The target is the small subunit of acetolactate synthase from Eubacteriales, possibly a single domain of it. This subunit regulates an enzyme of branched-chain amino acid synthesis.

Target sequence: MQKYILSVTVQNNAGVLARVSSLFGRRGYNIDSLTVSATTDPKVSRMSIIVQGDEPILEQIMKQLSKLEEVICVDHLQEEDSCCSELVFVKLKAEAGDVRDAIRQLCELYGAAIIESTERALIVELSEVPSRIDAFLDVISNFEVLEMSRSGVTAIEK

Starting nanobody (VHH) sequence: DVQLVESGGGLVQAGGSLRLSCAASGFTFKRYLMYWGRQAPGKGREWVSFITSSYGLAAYASSVKGRFTISRDNAKNTLYLQMNNLKPEDTALYYCAKGDRGIFSLENGSWGQGTQVTVSS

Co-folded model of the target and the binder:
Amino acid sequence: MQKYILSVTVQNNAGVLARVSSLFGRRGYNIDSLTVSATTDPKVSRMSIIVQGDEPILEQIMKQLSKLEEVICVDHLQEEDSCCSELVFVKLKAEAGDVRDAIRQLCELYGAAIIESTERALIVELSEVPSRIDAFLDVISNFEVLEMSRSGVTAIEK
Amino acid sequence: DVQLVESGGGLVQAGGSLRLSCAASGFTFKRYLMYWGRQAPGKGREWVSFITSSYGLAAYASSVKGRFTISRDNAKNTLYLQMNNLKPEDTALYYCAKGDRGIFSLENGSWGQGTQVTVSS
């Protein structure tokens, strides 16, 4: 099984996200992440969809998406020819000063930022390529994670 | 079963050096963050240093930064702590641990029996 990056350009009409997501649900395709936002044209949105499968599954997905009226184009982005990134917020229990210092040093090592600090918790932020996000979260799991919010991957052709 | 055996402790004068070792078995050593903690008499455990599985990135408690160096040898499944310019405040039982949920709150994880470090003035 392989991960594929799909860029789906759509008309920004009511219901378009539901139609796209329903296609994946009906067919049982596995979506690792989906992001959607308006482009420079507010009437047009772009979706970044990370799917797992093989080439026949990818071809079927692209064909099915292209049939939707609101879909303007579907592109398969090659990882080597694309920039991709994900943002994550992690809230960590951090009451003791030595725990807080360990988190601060971890953030420096990974390029993460501490964006909120209370007596009981720290919220850290990291924006990076997916593999670095995964490495960061693996290490951060050694702390008490109170809450986590991941954006999903966004990608653009170089 | 996870087994962690610390060695290299001893009695040393202030300003001296020691190198601690932690022999690990029962898990895939190279895949885990490894950690040194310590417990002084009458005090709770505190973290000293950790080293990540990927790229060998190291962090240190402020009380030891610049004096201690953590390292790992994945081929020998061994964790090290080089302790330089030792102070009486460094006197403690030193433990190594395999990374696990909650290890930094010292509530969970797999630790060794520890090796005693005593720094005299």
């Amino acid at each position: 099984m392989q991960k594929y990056i799909l860029s789906v350009t759509v008309q920004n009409n009511a219901g378009v996200l539901a139609r796209v997501s329903s296609l994946f649900g009906r067919r049982g395709y596995n979506i690792d992440s989906l992001t959607v936002s308006a482009t420079t044209d507010p009437k047009v949105s772009r979706m970044s969809i990370i799917v797992q499968g093989d080439e026949p599954i990818l071809e079927q997905i692209m064909k099915q998406l292209s049939k939707l009226e609101e879909v303007i184009c579907v592109d398969h982005l090659q990882e080597e020819d694309s920039c991709c990134s994900e943002l994550v917020f992690v809230k960590l229990k951090a009451e003791a000063g030595d725990v807080r210092d360990a988190i601060r040093q971890l953030c420096e090592l990974y390029g993460a930022a501490i964006i909120e600090s209370t007596e009981r918790a720290l919220i850290v932020e990291l924006s990076e390529v997916p593999s670095r996000i995964d490495a960061f979260l693996d290490v951060i799991s050694n702390f008490e994670v109170l809450e986590m919010s991941r954006s999903g991957v966004t990608a653009i052709e170089k | 079963d996870v087994q962690l055996v610390e060695s290299g402790g001893g009695l040393v004068q202030a300003g001296g050096s020691l190198r601690l070792s932690c022999a690990a078995s029962g898990f895939t050593f190279k895949r885990y963050l490894m950690y040194w903690g310590r417990q002084a008499p009458g005090k709770g455990r505190e973290w000293v240093s950790f080293i990540t599985s990927s790229y060998g990135l190291a962090a240190y408690a402020s009380s030891v930064k610049g004096r201690f160096t953590i390292s790992r040898d994945n081929a020998k499944n061994t964790l090290y702590l080089q302790m330089n310019n030792l102070k009486p405040e460094d006197t403690a039982l030193y433990y190594c641990a395999k990374g696990d949920r909650g290890i930094f709150s010292l509530e969970n994880g797999s630790w060794g029996q520890g090796t005693q470090v005593t720094v005299s003035s």

The site is largely helical, spanning target residues from D98 to Y110 and from R132 to N142, with F143 and E144 in the adjoining loop. Numbering is sequential along each chain and follows no antibody scheme. All structures and outcomes here are predictions from a modelled interface, not measurements. Each round applies swaps to the template, the best design so far.

In the first round, Y55->E/I103->Q gives a predicted gain and becomes the template. In CDR2, Y55 only grazes the target's R132, whereas glutamate forms a salt bridge with it and a hydrogen bond to target Y110. In CDR3, Q103 gives up isoleucine's packing against target N142 but keeps the backbone hydrogen bond. Nearby, binder W47 and F50 gain packing, while A59 and Y60 lose interactions with target Q105. Charge pairing plausibly helps, though neither swap is tested alone.

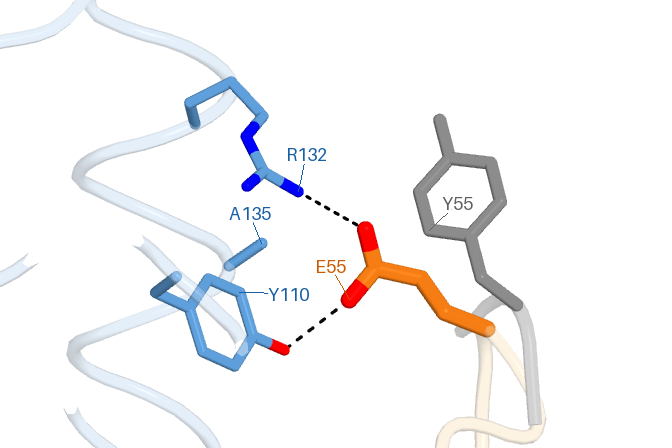
Y55->E beside target Y110, R132 and A135, with the old side chain gray, the new one orange and target residues blue. In every panel, a dashed line is a polar contact in that particular model; only those that persist from model to model count as bonds in the text.

With F50->R/A59->G, both in CDR2, computed binding goes down sharply. The template's F50 rests against target L106 and L109, and A59 brushes target Q105 and L109. The variant has no reliable placement, perhaps because arginine brings a charge to a hydrophobic patch.

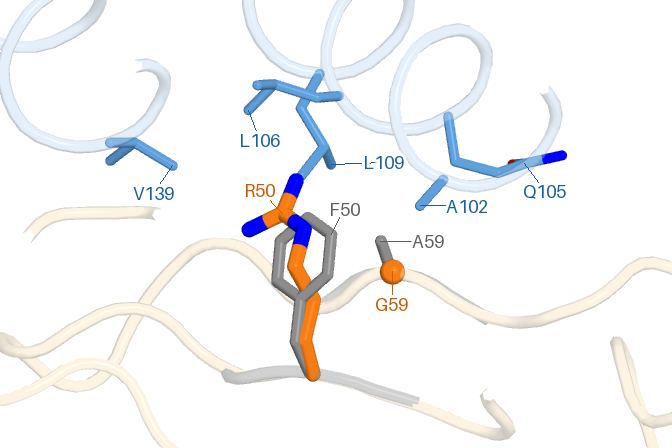
F50->R/A59->G laid onto the template's pose, near target Q105, L106 and L109.

L33->V/F50->Y ranks lower than the template. In CDR1, V33 keeps leucine's contact with target N142 and adds V139. Y50 still meets target L106 and hydrogen-bonds to the backbone there and at A102, but no longer packs against L109. Binder F104 gains contact with target V99, while binder G102 loses its backbone bond to N142. The new contacts apparently do not repay the losses.

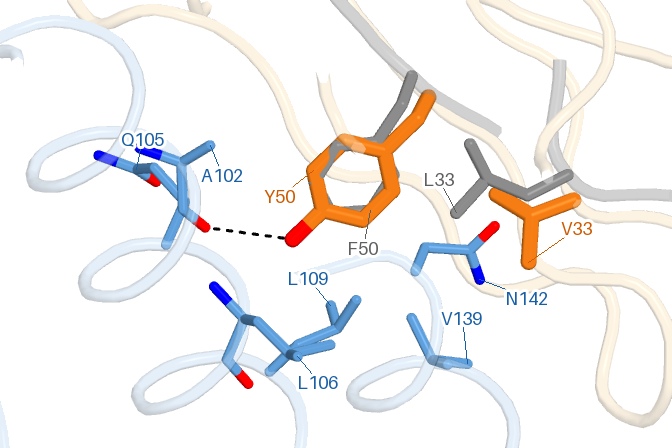
L33->V/F50->Y with target A102, L106, L109, V139 and N142.

The next round, A59->S/D100->Y, brings a large predicted loss. The template's A59 makes only light contact, while D100 in CDR3 hydrogen-bonds through its backbone to target N142. A bulky ring might disturb that loop, but the variant yields no dependable complex to show it.

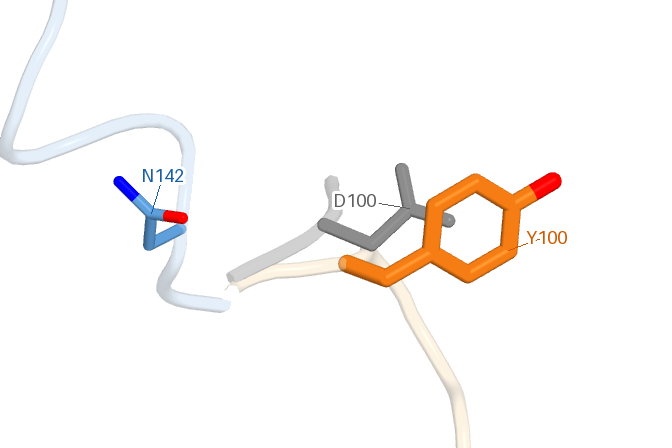
D100->Y overlaid on the template's pose beside target N142.

L33->D/L106->Y scores far below the template. Binder L33 normally lies against target N142, and the binder's own L106, in CDR3, just reaches target D98. The model cannot place this variant confidently, and losing leucine's nonpolar packing at 33 is one possible cause.

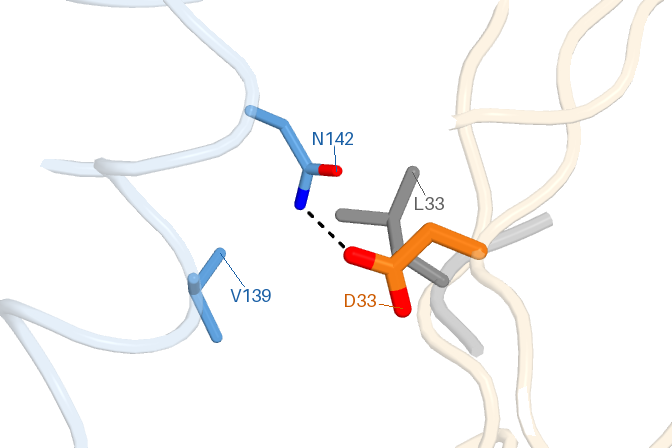
L33->D with target V139 and N142.

L33->R/F50->D is predicted to be very harmful. Both swaps put charges where hydrophobic side chains meet the target, at N142 and at L106 and L109 respectively. Burying unpaired charges is costly, which may be why no convincing pose emerges.

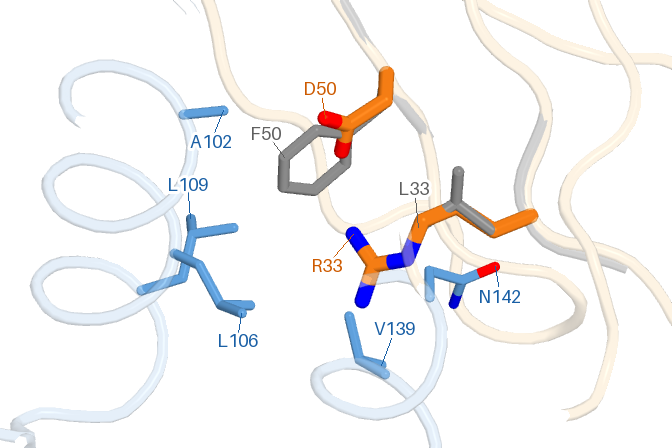
L33->R/F50->D laid onto the template's pose, with target L106, L109, V139 and N142.

With E55->D/D100->E, computed binding goes up, and both swaps are carried forward. The shorter D55 keeps the hydrogen bond to target Y110 but loses the salt bridge to R132. E100 makes the same backbone bond to target N142 as aspartate. These contacts do not explain the gain, although they suggest that the salt bridge is dispensable.

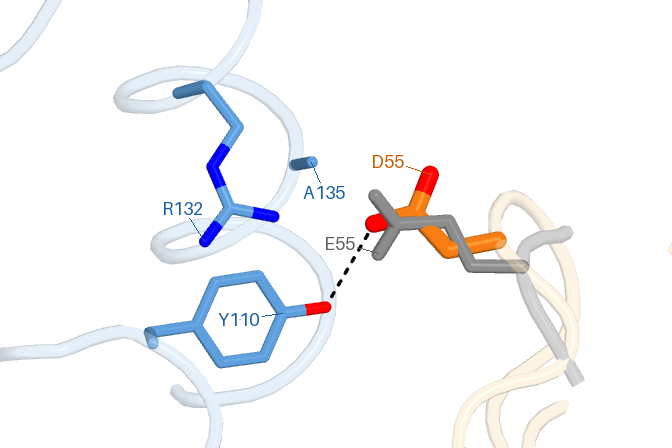
E55->D with target Y110, R132 and A135.

D55->N/E100->H ranks far lower than this new template. The two acidic residues hydrogen-bond to target Y110 and N142, and with them replaced the binder's position is uncertain. Since the new residues could in principle make similar bonds, charge or loop shape may matter.

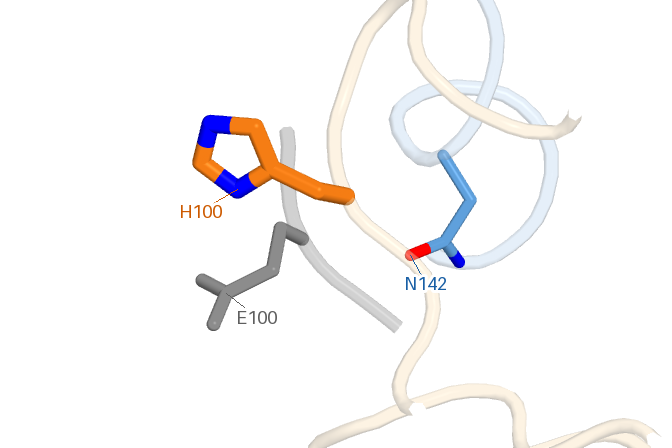
E100->H beside target N142.

A large predicted loss follows G102->T/L106->V in CDR3. The template's G102 pairs its backbone with that of target S141, while binder L106 only skims target D98. No trustworthy pose results. Glycine allows close approach and unusual backbone angles, which a branched threonine may prevent.

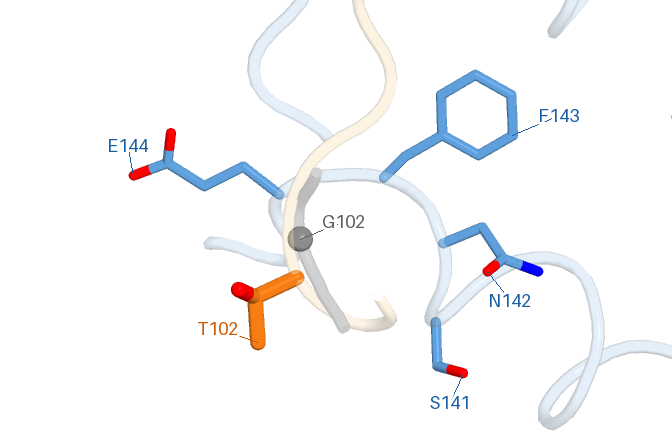
G102->T with target S141, N142, F143 and E144.

E100->F/L106->H scores far below the template. It replaces a residue bonded to target N142 and another at the fringe of target D98, leaving the complex unresolved. This echoes the earlier tyrosine at 100, though each ring arrives with a second swap.

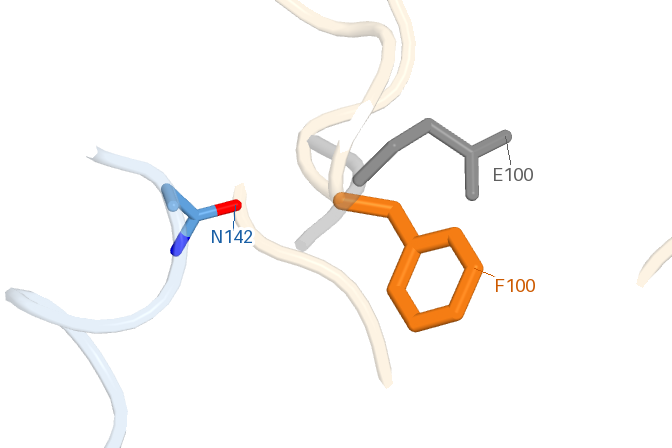
E100->F overlaid on the template's pose beside target N142.

Computed binding falls steeply with L57->E/F104->L. In CDR2, L57 covers target L109 and Y110. In CDR3, F104 nestles against target A102, N142 and F143 and shares a backbone bond with N142. The variant cannot be placed reliably, plausibly because glutamate suits the first patch poorly and leucine underfills the second.

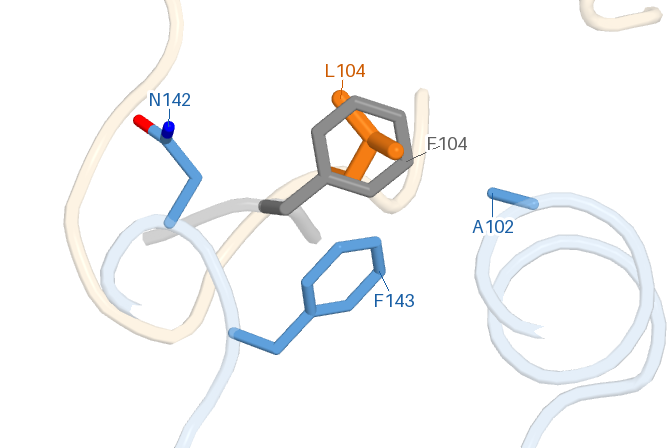
F104->L with target A102, N142 and F143.

Q103->K/L106->M is predicted to be helpful and becomes the template. K103 preserves the backbone bond to target N142. M106 has no persistent target contact, where leucine grazed D98, but the neighbouring binder S105 now hydrogen-bonds to that aspartate. A small adjustment of CDR3 may be responsible, and neither swap can be credited alone.

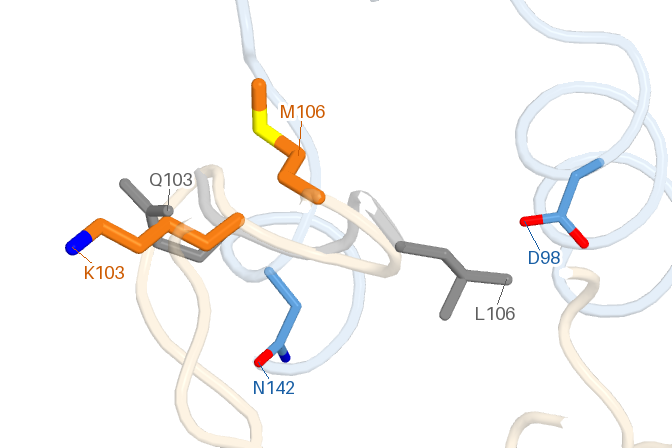
Q103->K/L106->M with target D98 and N142.

Against this template, L33->F/F104->T ranks far lower. It enlarges the side chain lying on target N142 and shrinks the one spanning target A102, N142 and F143. Either crowding or a cavity could account for the absence of a credible pose.

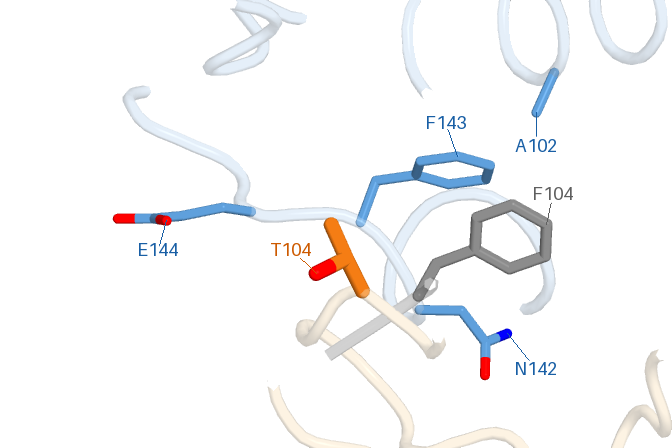
F104->T laid onto the template's pose, with target A102, N142 and F143.

F104->D/S105->F produces a large predicted loss. Aspartate puts a charge in place of the ring against target A102 and F143, and phenylalanine removes the hydroxyl of the serine that bonds to target D98. Both changes could contribute, but the modelled complex is too uncertain to tell.

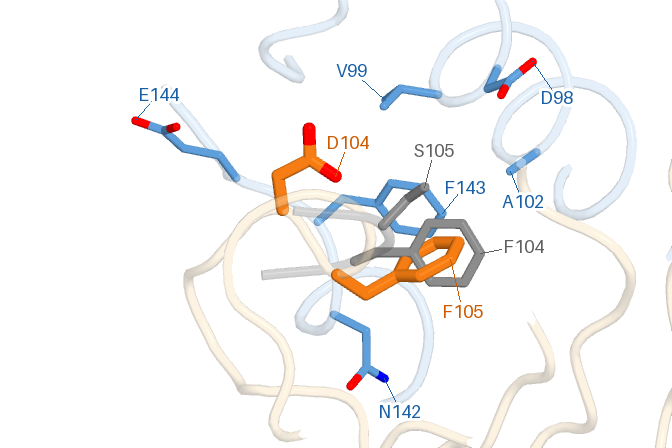
F104->D/S105->F with target D98, V99, A102, N142 and F143.

For S54->Y/E100->H, computed binding goes down markedly. S54 in CDR2 lightly touches target D138, whereas tyrosine finds no lasting partner. H100 loses the backbone bond to target N142 and barely reaches it. Binder F104 also stops packing against N142, and S105 loses its bond to target D98, suggesting a disturbance that spreads along CDR3.

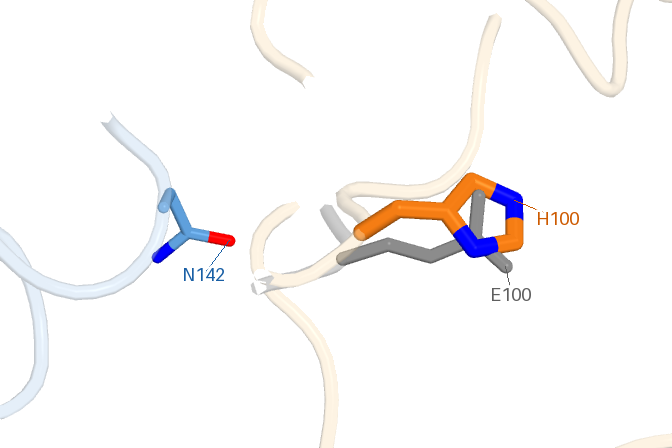
E100->H with target N142.

L33->F/A58->F scores far below the template. Rings replace the leucine against target N142 and a CDR2 alanine that just brushes target L109, and no reliable arrangement is found. There may be too little room at either position.

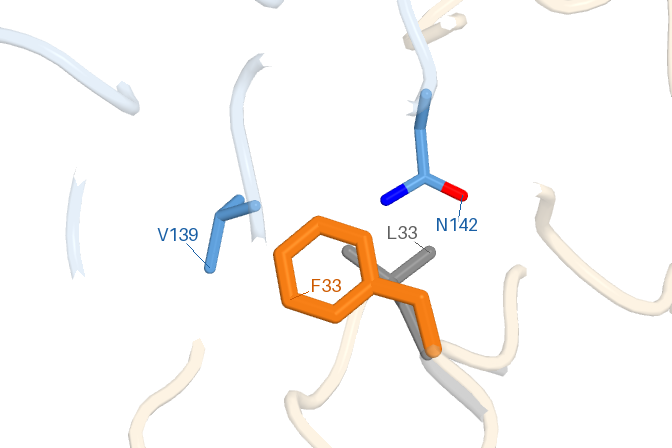
L33->F overlaid on the template's pose, with target V139 and N142.

The best design overall is the template established in the twelfth round. It differs from the start by Y55->D/D100->E/I103->K/L106->M, ranks far higher in predicted binding and has a confidently modelled interface.

Final sequence: DVQLVESGGGLVQAGGSLRLSCAASGFTFKRYLMYWGRQAPGKGREWVSFITSSDGLAAYASSVKGRFTISRDNAKNTLYLQMNNLKPEDTALYYCAKGERGKFSMENGSWGQGTQVTVSS

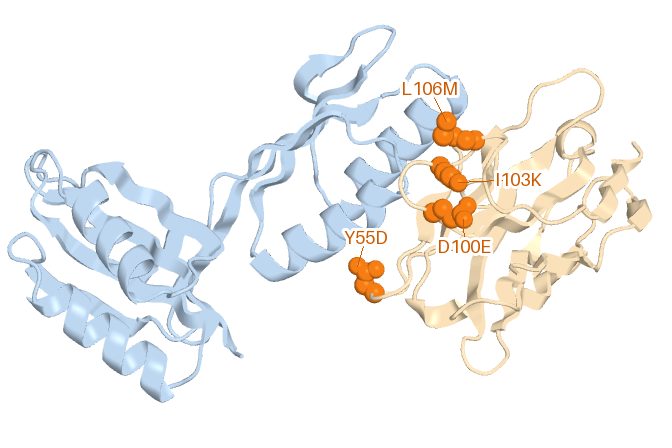
The final complex, with the target pale blue, the binder pale orange and side chains that differ from the start as orange spheres.

The predictions favor a binder that covers the target's helices with fitted, largely nonpolar side chains. Framework W47 lies across target D98, D101, A102 and Q105, while F50 meets target L106, L57 covers L109 and Y110, and T52 touches V139. A medium aliphatic residue at binder position 33 and an aromatic ring at 104 pack around target N142. That asparagine also anchors CDR3 through the backbones of binder residues 100, 102, 103 and 104, with an acid favored at 100, glycine at 102 and a long polar side chain accepted at 103.

Around this core, the predictions favor polar partners: an acid at binder 55 for target Y110, S105 for target D98, S62 and K65 for target Q105, and K65 also for target E108. They disfavor charges at binder positions 33, 50, 57 and 104, rings at 33 or 100, and smaller side chains at 104. Because the swaps all come in pairs, these preferences are inferences, firmest where several variants agree.